Mutating an antibody Fv against a sponge SWIRM domain-containing protein

The target was a SWIRM domain-containing protein from Amphimedon queenslandica: MCSTGKTKYSLTPLNITYSPGVEQLDHEEKQICSVHRILPDVYLHCKGVMIAESRKCGGKLRLMDARKLCRIDVNKTRKIYNHLVSKKLVQPPS

The starting Fv, numbered sequentially along each chain, was: VH: QVQLQQSDAELVKPGASVKISCKASGYTYTYVYMHWAKQKPEQGLEWIGYIFLHVGFAKYNEKFKGKATLTADKSSSTAYMQLNSLTSEDSAVYFCKRRGGAHWGQGTTLTVSS VL: DIQMTQSPASLSVSVGETVTITCRASENINDELAWYQQKQGKSPQLLVYAASSLADGVPSRFSGSGSGTQYSLKINSLQSEDFGSYYCQHSYDLPLTFGGGTRLEIK

Folding the sequences together gives this model.
């Protein structure tokens, strides 16, 4: 894409078919990575560090701490975090 | 290149427990799922469950809940499967594999014999 | 649970023949299907993933096809090293069930 500039999250889904780590994702995670343009290995790293950090605090993790762990765009971090919360792999603070 | 090395064959008595190991080598990345499968002689394969190596999060085939317990040691890149209350029906070859199926351990033969 | 019905259970065939093995899933598995080859006394080896993608190092005489609930593995021009057992497995939902297997024997 010779003319592509900086883009927003409403862009076309990312083709992750041959990306490293894609075989480690379930179908929901593949959709998240594709739709939100998150590389599978980046997703898996963020998932791992978020769950590990939450275990230090009884399963709880603040989104702002998740941001520090992942060092990627805040909106992508939120998508990963929200997915992990929906799967009860981490809990938001009360 | 990932290689999965499983622990040696086991011969045990009914009622005992065993713990089978699966060590990944040539690989330092722990954000992967390790799966386990059972194969009785001249029979097909059964999926037992998986574990996410980095944190030890596991899911099981309902058929194996209570029979199998999956654990992991991320510092050594080793997954473990403990099988409890063994009977002759547990005699089988047990395999570990990475999710995706490209990497399998060599298998661990378990013989439960009186 | 998603059941995988694999057929045939066994085949006796000659070198050079073309073989087709099928798996039917009880529900749509959205191409999340793998095919494995297992030689006697050995671990299974991946042939095909994602229904139709050939694994690295697998000869082009192997191919996977299908969608939805119906999937096939085809072996063109069978070689003597191709005999053994073949299994499908879905990865769409838990539990990750295998097909019953196909034993491919050389005549």
């Amino acid at each position: 894409m010779c003319s592509t500039g900086k883009t927003k999250y409403s862009l076309t889904p990312l083709n992750i078919t041959y990306s490293p780590g894609v075989e480690q994702l379930d179908h929901e995670e593949k959709q998240i990575c594709s739709v939100h343009r998150i590389l599978p290995d980046v997703y898996l790293h963020c998932k791992g560090v978020m769950i590990a950090e939450s275990r230090k605090c009884g399963g709880k993790l603040r989104l702002m701490d998740a941001r520090k762990l992942c060092r990627i765009d805040v909106n992508k971090t939120r998508k990963i975090y929200n997915h992990l919360v929906s799967k009860k792999l981490v809990q938001p603070p009360s | 290149q990932v290689q999965l090395q499983q622990s040696d064959a086991e011969l045990v008595k009914p009622g005992a427990s065993v713990k089978i190991s699966c060590k990944a080598s040539g690989y330092t990345y722990t954000y992967v799922y390790m799966h386990w499968a059972k194969q009785k002689p001249e029979q097909g394969l059964e999926w037992i469950g998986y574990i996410f190596l980095h944190v030890g999060f596991a899911k099981y085939n309902e058929k194996f809940k209570g029979k199998a317990t999956l654990t992991a040691d991320k510092s050594s890149s080793t997954a473990y499967m403990q099988l409890n209350s063994l009977t002759s029906e547990d005699s089988a070859v047990y395999f570990c594999k990475r999710r995706g199926g490209a990497h399998w351990g060599q298998g661990t033969t378990l013989t439960v014999s009186s | 649970d998603i059941q995988m019905t694999q057929s045939p259970a066994s085949l006796s065939v000659s070198v050079g023949e073309t073989v087709t093995i099928t798996c039917r899933a009880s529900e749509n598995i959205n191409d999340e299907l793998a095919w494995y080859q297992q030689k006697q006394g050995k671990s299974p080896q991946l042939l095909v993933y994602a229904a139709s993608s050939l694994a690295d190092g697998v000869p082009s005489r192997f191919s996977g096809s299908g969608s939805g609930t119906q999937y096939s593995l085809k072996i063109n021009s069978l070689q003597s090293e191709d005999f053994g057992s073949y299994y499908c497995q879905h990865s769409y939902d838990l539990p990750l069930t295998f097909g019953g297997g196909t034993r491919l024997e050389i005549k």

All structures and effects on binding here were computed, not measured, and reflect how a prediction model judged the interface.

The first design combined VH V32P, VH H54F and VL D31N. VH V32 in CDR-H1 had rested against target Q24, VH H54 in CDR-H2 lay over target G48, and VL D31 made no lasting contact. It was predicted to bind far worse, with no reliable placement on the target. Proline may have distorted CDR-H1, though it was not tested alone.

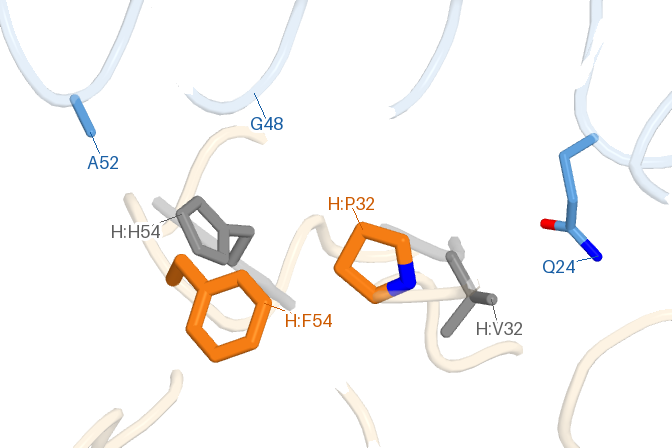
VH H54F and V32P near target Q24, G48 and A52, with old side chains gray, new ones orange and target residues blue. Dashes in these pictures mark polar contacts in a single prediction; the discussion ignores those that don't recur across predictions.

Next came VH R99Y and VL Y92F. VH R99 in CDR-H3 had hydrogen-bonded with target Q24, while VL Y92 in CDR-L3 leaned on target H27 and bonded to it through the backbone. Predicted binding fell steeply, and the pose became uncertain. A rigid ring probably could not reproduce arginine's reach and hydrogen bonding, although the lost VL hydroxyl may also have mattered.

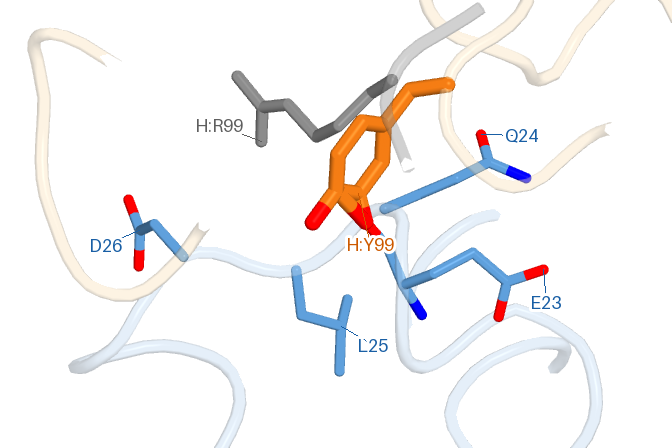
VH R99Y beside target E23, Q24, L25 and D26.

VH F57L changed a single CDR-H2 residue, which sat against L89 in a target loop. This design was predicted to bind far better and became the best design so far. Leucine kept that contact. Elsewhere, VH Y31 reached target V49 but lost its hydrogen bond to H45, VH F52 met target K47, and VL E32 formed a salt bridge with target K30. The smaller hydrophobic side chain perhaps let the whole Fv settle more comfortably.

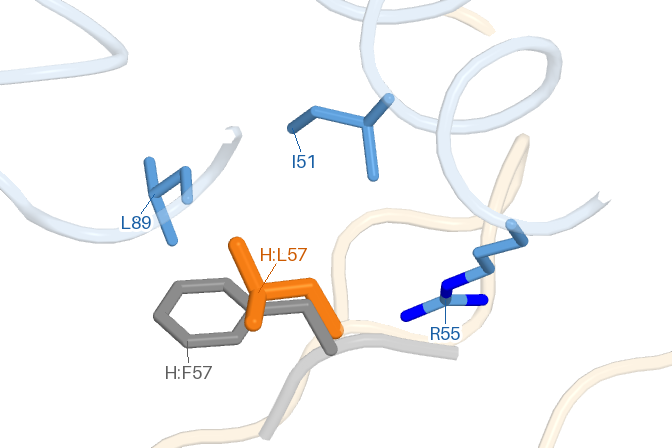
VH F57L with target I51, R55 and L89.

On that background came VH Y31F and VL N30Y. VH Y31 had covered the target's helical patch of L44, H45, G48 and V49, whereas VL N30 in CDR-L1 had no regular partner. The pair was predicted to bind better, and both were carried forward. VH F31 covered the same patch, while VL Y30 reached target H27 and VL E32 gained a hydrogen bond to it. The extra ring against histidine seemed the likelier source of the gain.

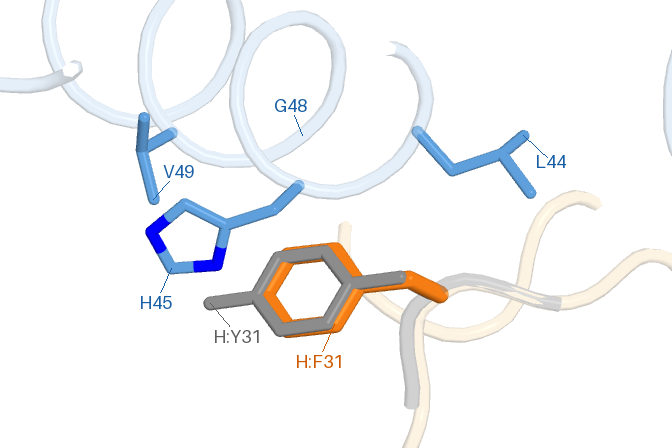
VH Y31F against target L44, H45, G48 and V49.

VH F52W enlarged a CDR-H2 ring that lay on target K47 and G48, and VL L96W replaced a residue with no persistent contact. The design was predicted to bind far worse than the best design so far. VH W52 additionally reached target I51, but VH F31, V32 and H54 lost hold of target L44, Q24 and G48, respectively. VL W96 found no partner. The added bulk may have pushed neighbouring residues off the target.

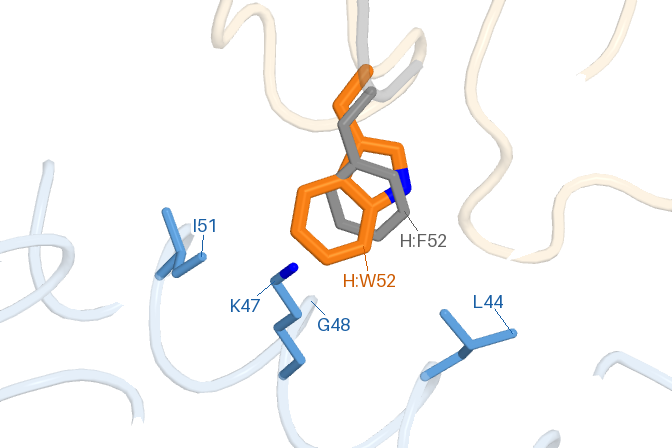
VH F52W among target L44, K47, G48 and I51.

VH F52W was then combined with VH F31Y, on the target's L44 to V49 patch, and VL S53K, at a CDR-L2 position without a regular contact. Predicted binding was much worse. VL K53 reached target T17 and VH R98 formed a salt bridge with target E23, but VH V32 and H54 again disengaged, and VH V55 left target A52. The recurring losses suggested that tryptophan was too large at VH 52.

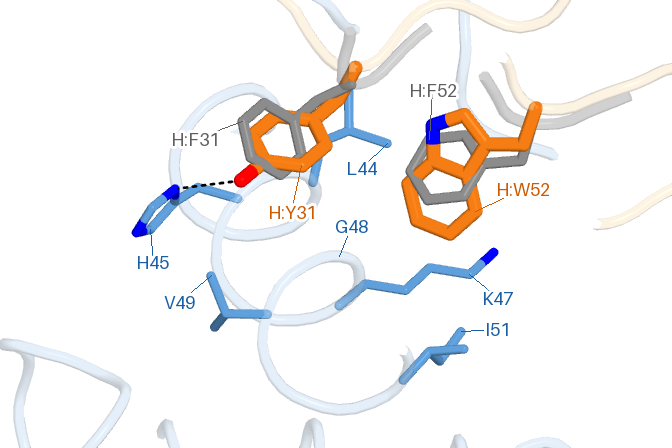
VH F31Y and F52W with target L44, H45, K47, G48, V49 and I51.

Another design carried VH F31L, VH V55M and VL Y92F. VH F31 had occupied the same patch, VH V55 touched target I51, A52 and R55, and VL Y92 lay against target H27. It was predicted to bind far worse and could not be placed convincingly. Both designs with VL Y92F had now lost their pose, which cast suspicion on it, but leucine may equally have covered the helix less well than a ring.

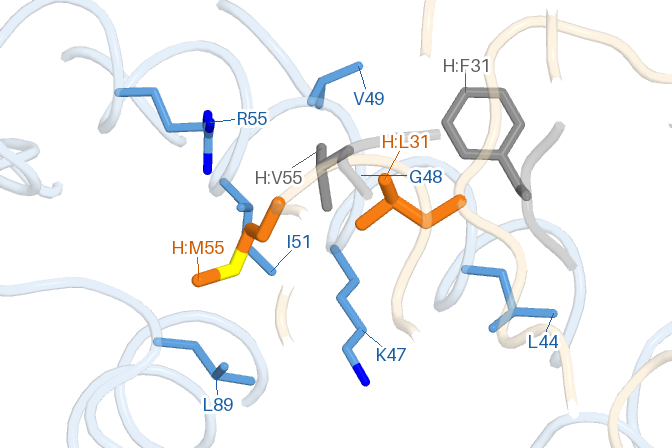
VH V55M and F31L near target L44, G48, V49, I51 and R55.

VH G100L in CDR-H3 and VL Y49R in the framework altered residues that only grazed target E23 and Y18, respectively. Predicted binding was essentially unchanged, and neither was kept. VH L100 remained peripheral. VL R49 hydrogen-bonded to the backbone of target T17, while VH R99 lost its backbone bond to target Q24, so gain and loss may have cancelled.

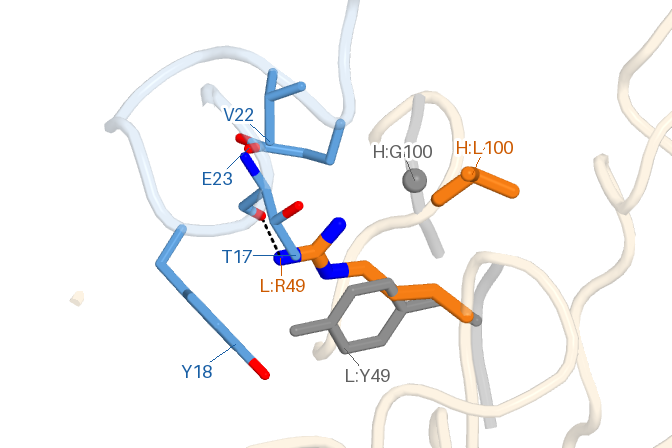
VL Y49R and VH G100L near target T17, Y18, V22 and E23.

VH Y33W and VL E32R came next. VH Y33 had hydrogen-bonded to target Q24 through its backbone and to K47 through its side chain, while VL E32 engaged target H27 and paired with K30. The result was predicted to bind far worse, with no dependable pose. Either mutation could have been responsible: tryptophan lacks the tyrosine hydroxyl, and arginine would put a positive charge beside the target's lysine.

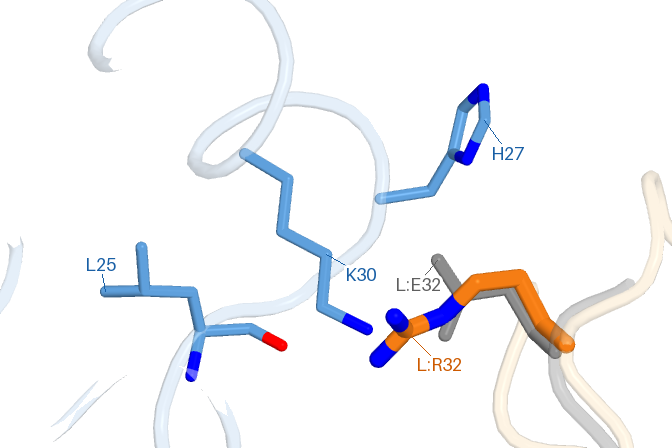
VL E32R near target L25, H27 and K30, with the variant laid onto the earlier design's pose.

The following design combined VH F31Y, VH H54F and VL L94T. VH F31 had spanned target L44 to V49, VH H54 touched target G48, and VL L94 in CDR-L3 had no consistent partner. It was predicted to bind better and became the best design so far, with all three retained. VH Y31 lay against target D41, L44 and H45, hydrogen-bonding to H45, while VH F54 covered H45, G48 and V49. VH Y29 also came onto target G21 and Q24, although VH V32, F52 and V55 gave up some contacts and VL T94 made none. The rings appeared to share the helix well, with glycine leaving room for a flat phenyl group.

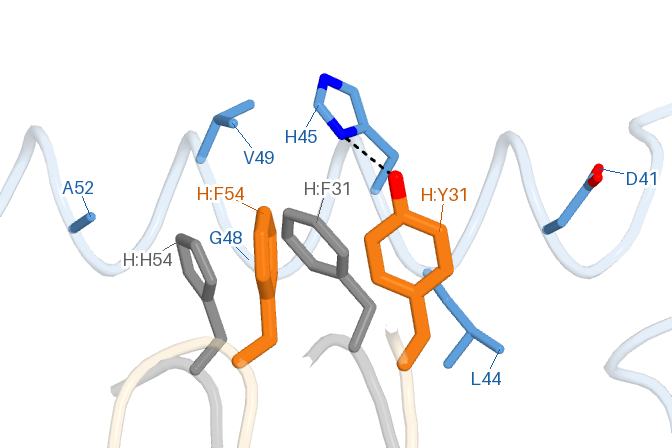
VH F31Y and H54F along target D41, L44, H45, G48, V49 and A52.

VH Y31S, VH K59W and VL Y30S followed. VH Y31 had held target D41, L44 and H45, VH K59 brushed target L89, and VL Y30 rested on target H27. Predicted binding dropped sharply. VH S31 retained only target L44, and neither VH W59 nor VL S30 engaged the target. VH Y29 also left target G21 and Q24, and VH F54 left H45. Serine was probably too short to replace either tyrosine.

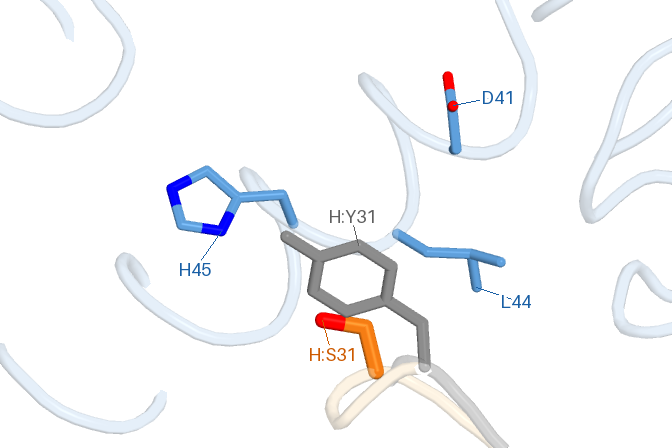
VH Y31S beside target D41, L44 and H45.

The next set was VH Y29L, VH G56D and VL Y30Q. VH Y29 in CDR-H1 had lain across target P20, G21, Q24 and D41, VH G56 skimmed target R55, and VL Y30 met target H27. This design was predicted to bind far worse. VH D56 made a backbone hydrogen bond to target R55, but VH L29 and VL Q30 both disengaged. The new bond apparently could not make up for the lost aromatic surfaces.

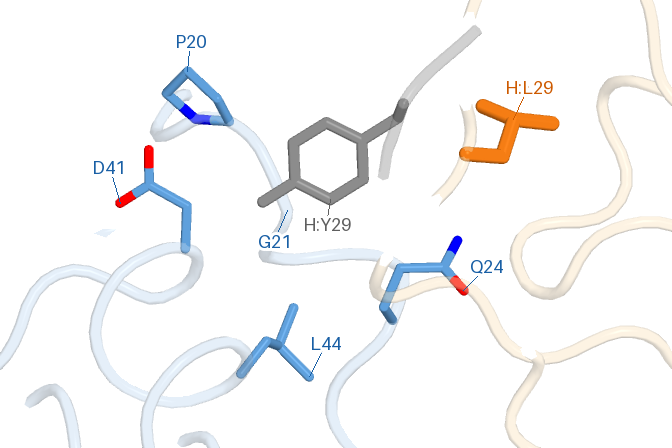
VH Y29L near target P20, G21, Q24, D41 and L44.

VH Y29F, Y31S and F54V together changed the rings covering target P20, G21 and Q24 and the helix from D41 to V49. The design was predicted to bind worse. VH F29 lost its contacts, S31 kept only target L44, and V54 hardly reached target G48. The VH R98 salt bridge to target E23 also disappeared. Reduced coverage plausibly explained the decline, though the contacts did not show why it was milder than with the previous VH Y31S design.

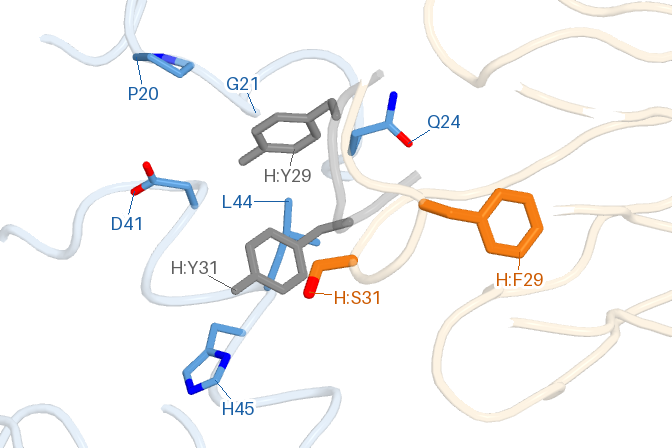
VH Y31S and Y29F with target P20, G21, Q24, D41, L44 and H45.

Another combination was VH Y31F, VH G100K and VL Y30K. VH Y31 had hydrogen-bonded to target H45, VH G100 sat at the edge of target E23, and VL Y30 touched target H27. A large loss of binding was predicted. VH K100 met target E23, but VL K30 found no partner. VH F31 returned to its earlier patch, while VH F54 left target H45 and VH Y29 left G21 and Q24. Phenylalanine had served earlier at VH 31, so the hydroxyl may have mattered mainly alongside VH F54.

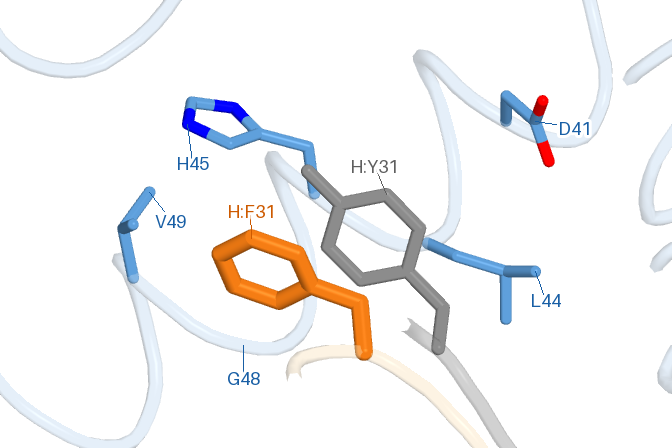
VH Y31F against target D41, L44, H45, G48 and V49.

VH F54L, VH G100I and VL Y92E replaced residues that, respectively, covered target H45, G48 and V49, grazed E23 and lay against H27. This design was predicted to bind far worse. VH I100 touched target E23 and VL E92 stayed on H27, but VH L54 retained only G48. VH Y31 lost its hydrogen bond, and VH Y29 slipped off target G21 and Q24. The phenyl ring at VH 54 may have helped position both tyrosines.

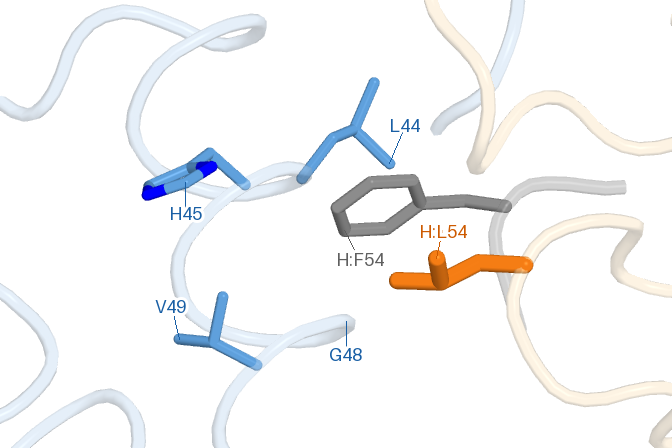
VH F54L near target L44, H45, G48 and V49.

VH Y29E, VH V55W and VL E32T altered widely separated sites. VH Y29 had covered target P20, G21, Q24 and D41, VH V55 touched target G48 and backbone-bonded to R55, and VL E32 engaged target H27 and K30. Predicted binding was far worse, and the Fv adopted a different pose. VH E29 met target L39, VH W55 hydrogen-bonded to the backbone of target R71, and VL T32 lost contact. Disturbing several anchors at once probably undid the original fit.

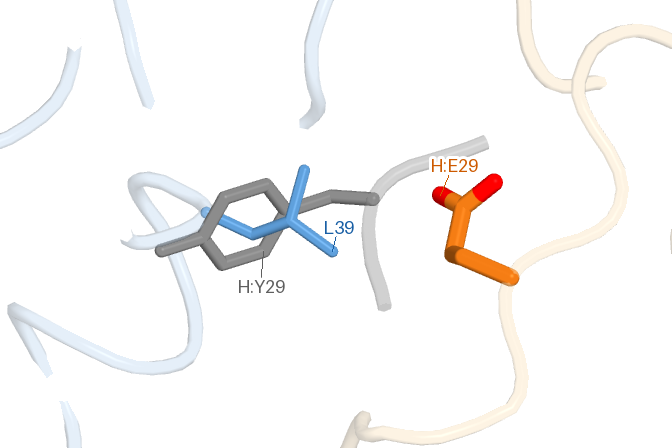
VH Y29E near target L39, with the old binder laid onto the new pose.

The best design overall carried VH H54F, VH F57L, VL N30Y and VL L94T, with VH 31 back at tyrosine. It had a confidently modelled interface and was predicted to bind far better than the start. Its sequence was: VH: QVQLQQSDAELVKPGASVKISCKASGYTYTYVYMHWAKQKPEQGLEWIGYIFLFVGLAKYNEKFKGKATLTADKSSSTAYMQLNSLTSEDSAVYFCKRRGGAHWGQGTTLTVSS VL: DIQMTQSPASLSVSVGETVTITCRASENIYDELAWYQQKQGKSPQLLVYAASSLADGVPSRFSGSGSGTQYSLKINSLQSEDFGSYYCQHSYDTPLTFGGGTRLEIK

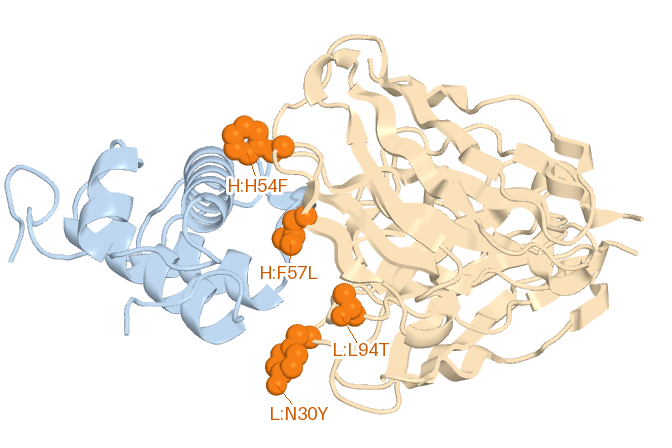
The final complex, with the target pale blue, the Fv pale orange and side chains that differ from the start as orange spheres.

The predictions favored aromatic coverage of the target's D41 to V49 helix by VH Y31 and F54, with VH Y29 over target P20, G21 and Q24. Beside them, they favored compact hydrophobics: VH V55 near target G48 and, most clearly, leucine at VH 57 against target L89. The polar anchors were VH Y33 at target Q24 and K47, VH R98 at E23, and VH R99 along E23 to D26. Target H27 was best served by tyrosines at VL 30 and 92, and target K30 by the acidic VL E32. The predictions argued against tryptophan at VH 52 or 55, small or aliphatic replacements for the contacting rings, and loss of the charged anchors, though all of those warnings came from mutations made in combination.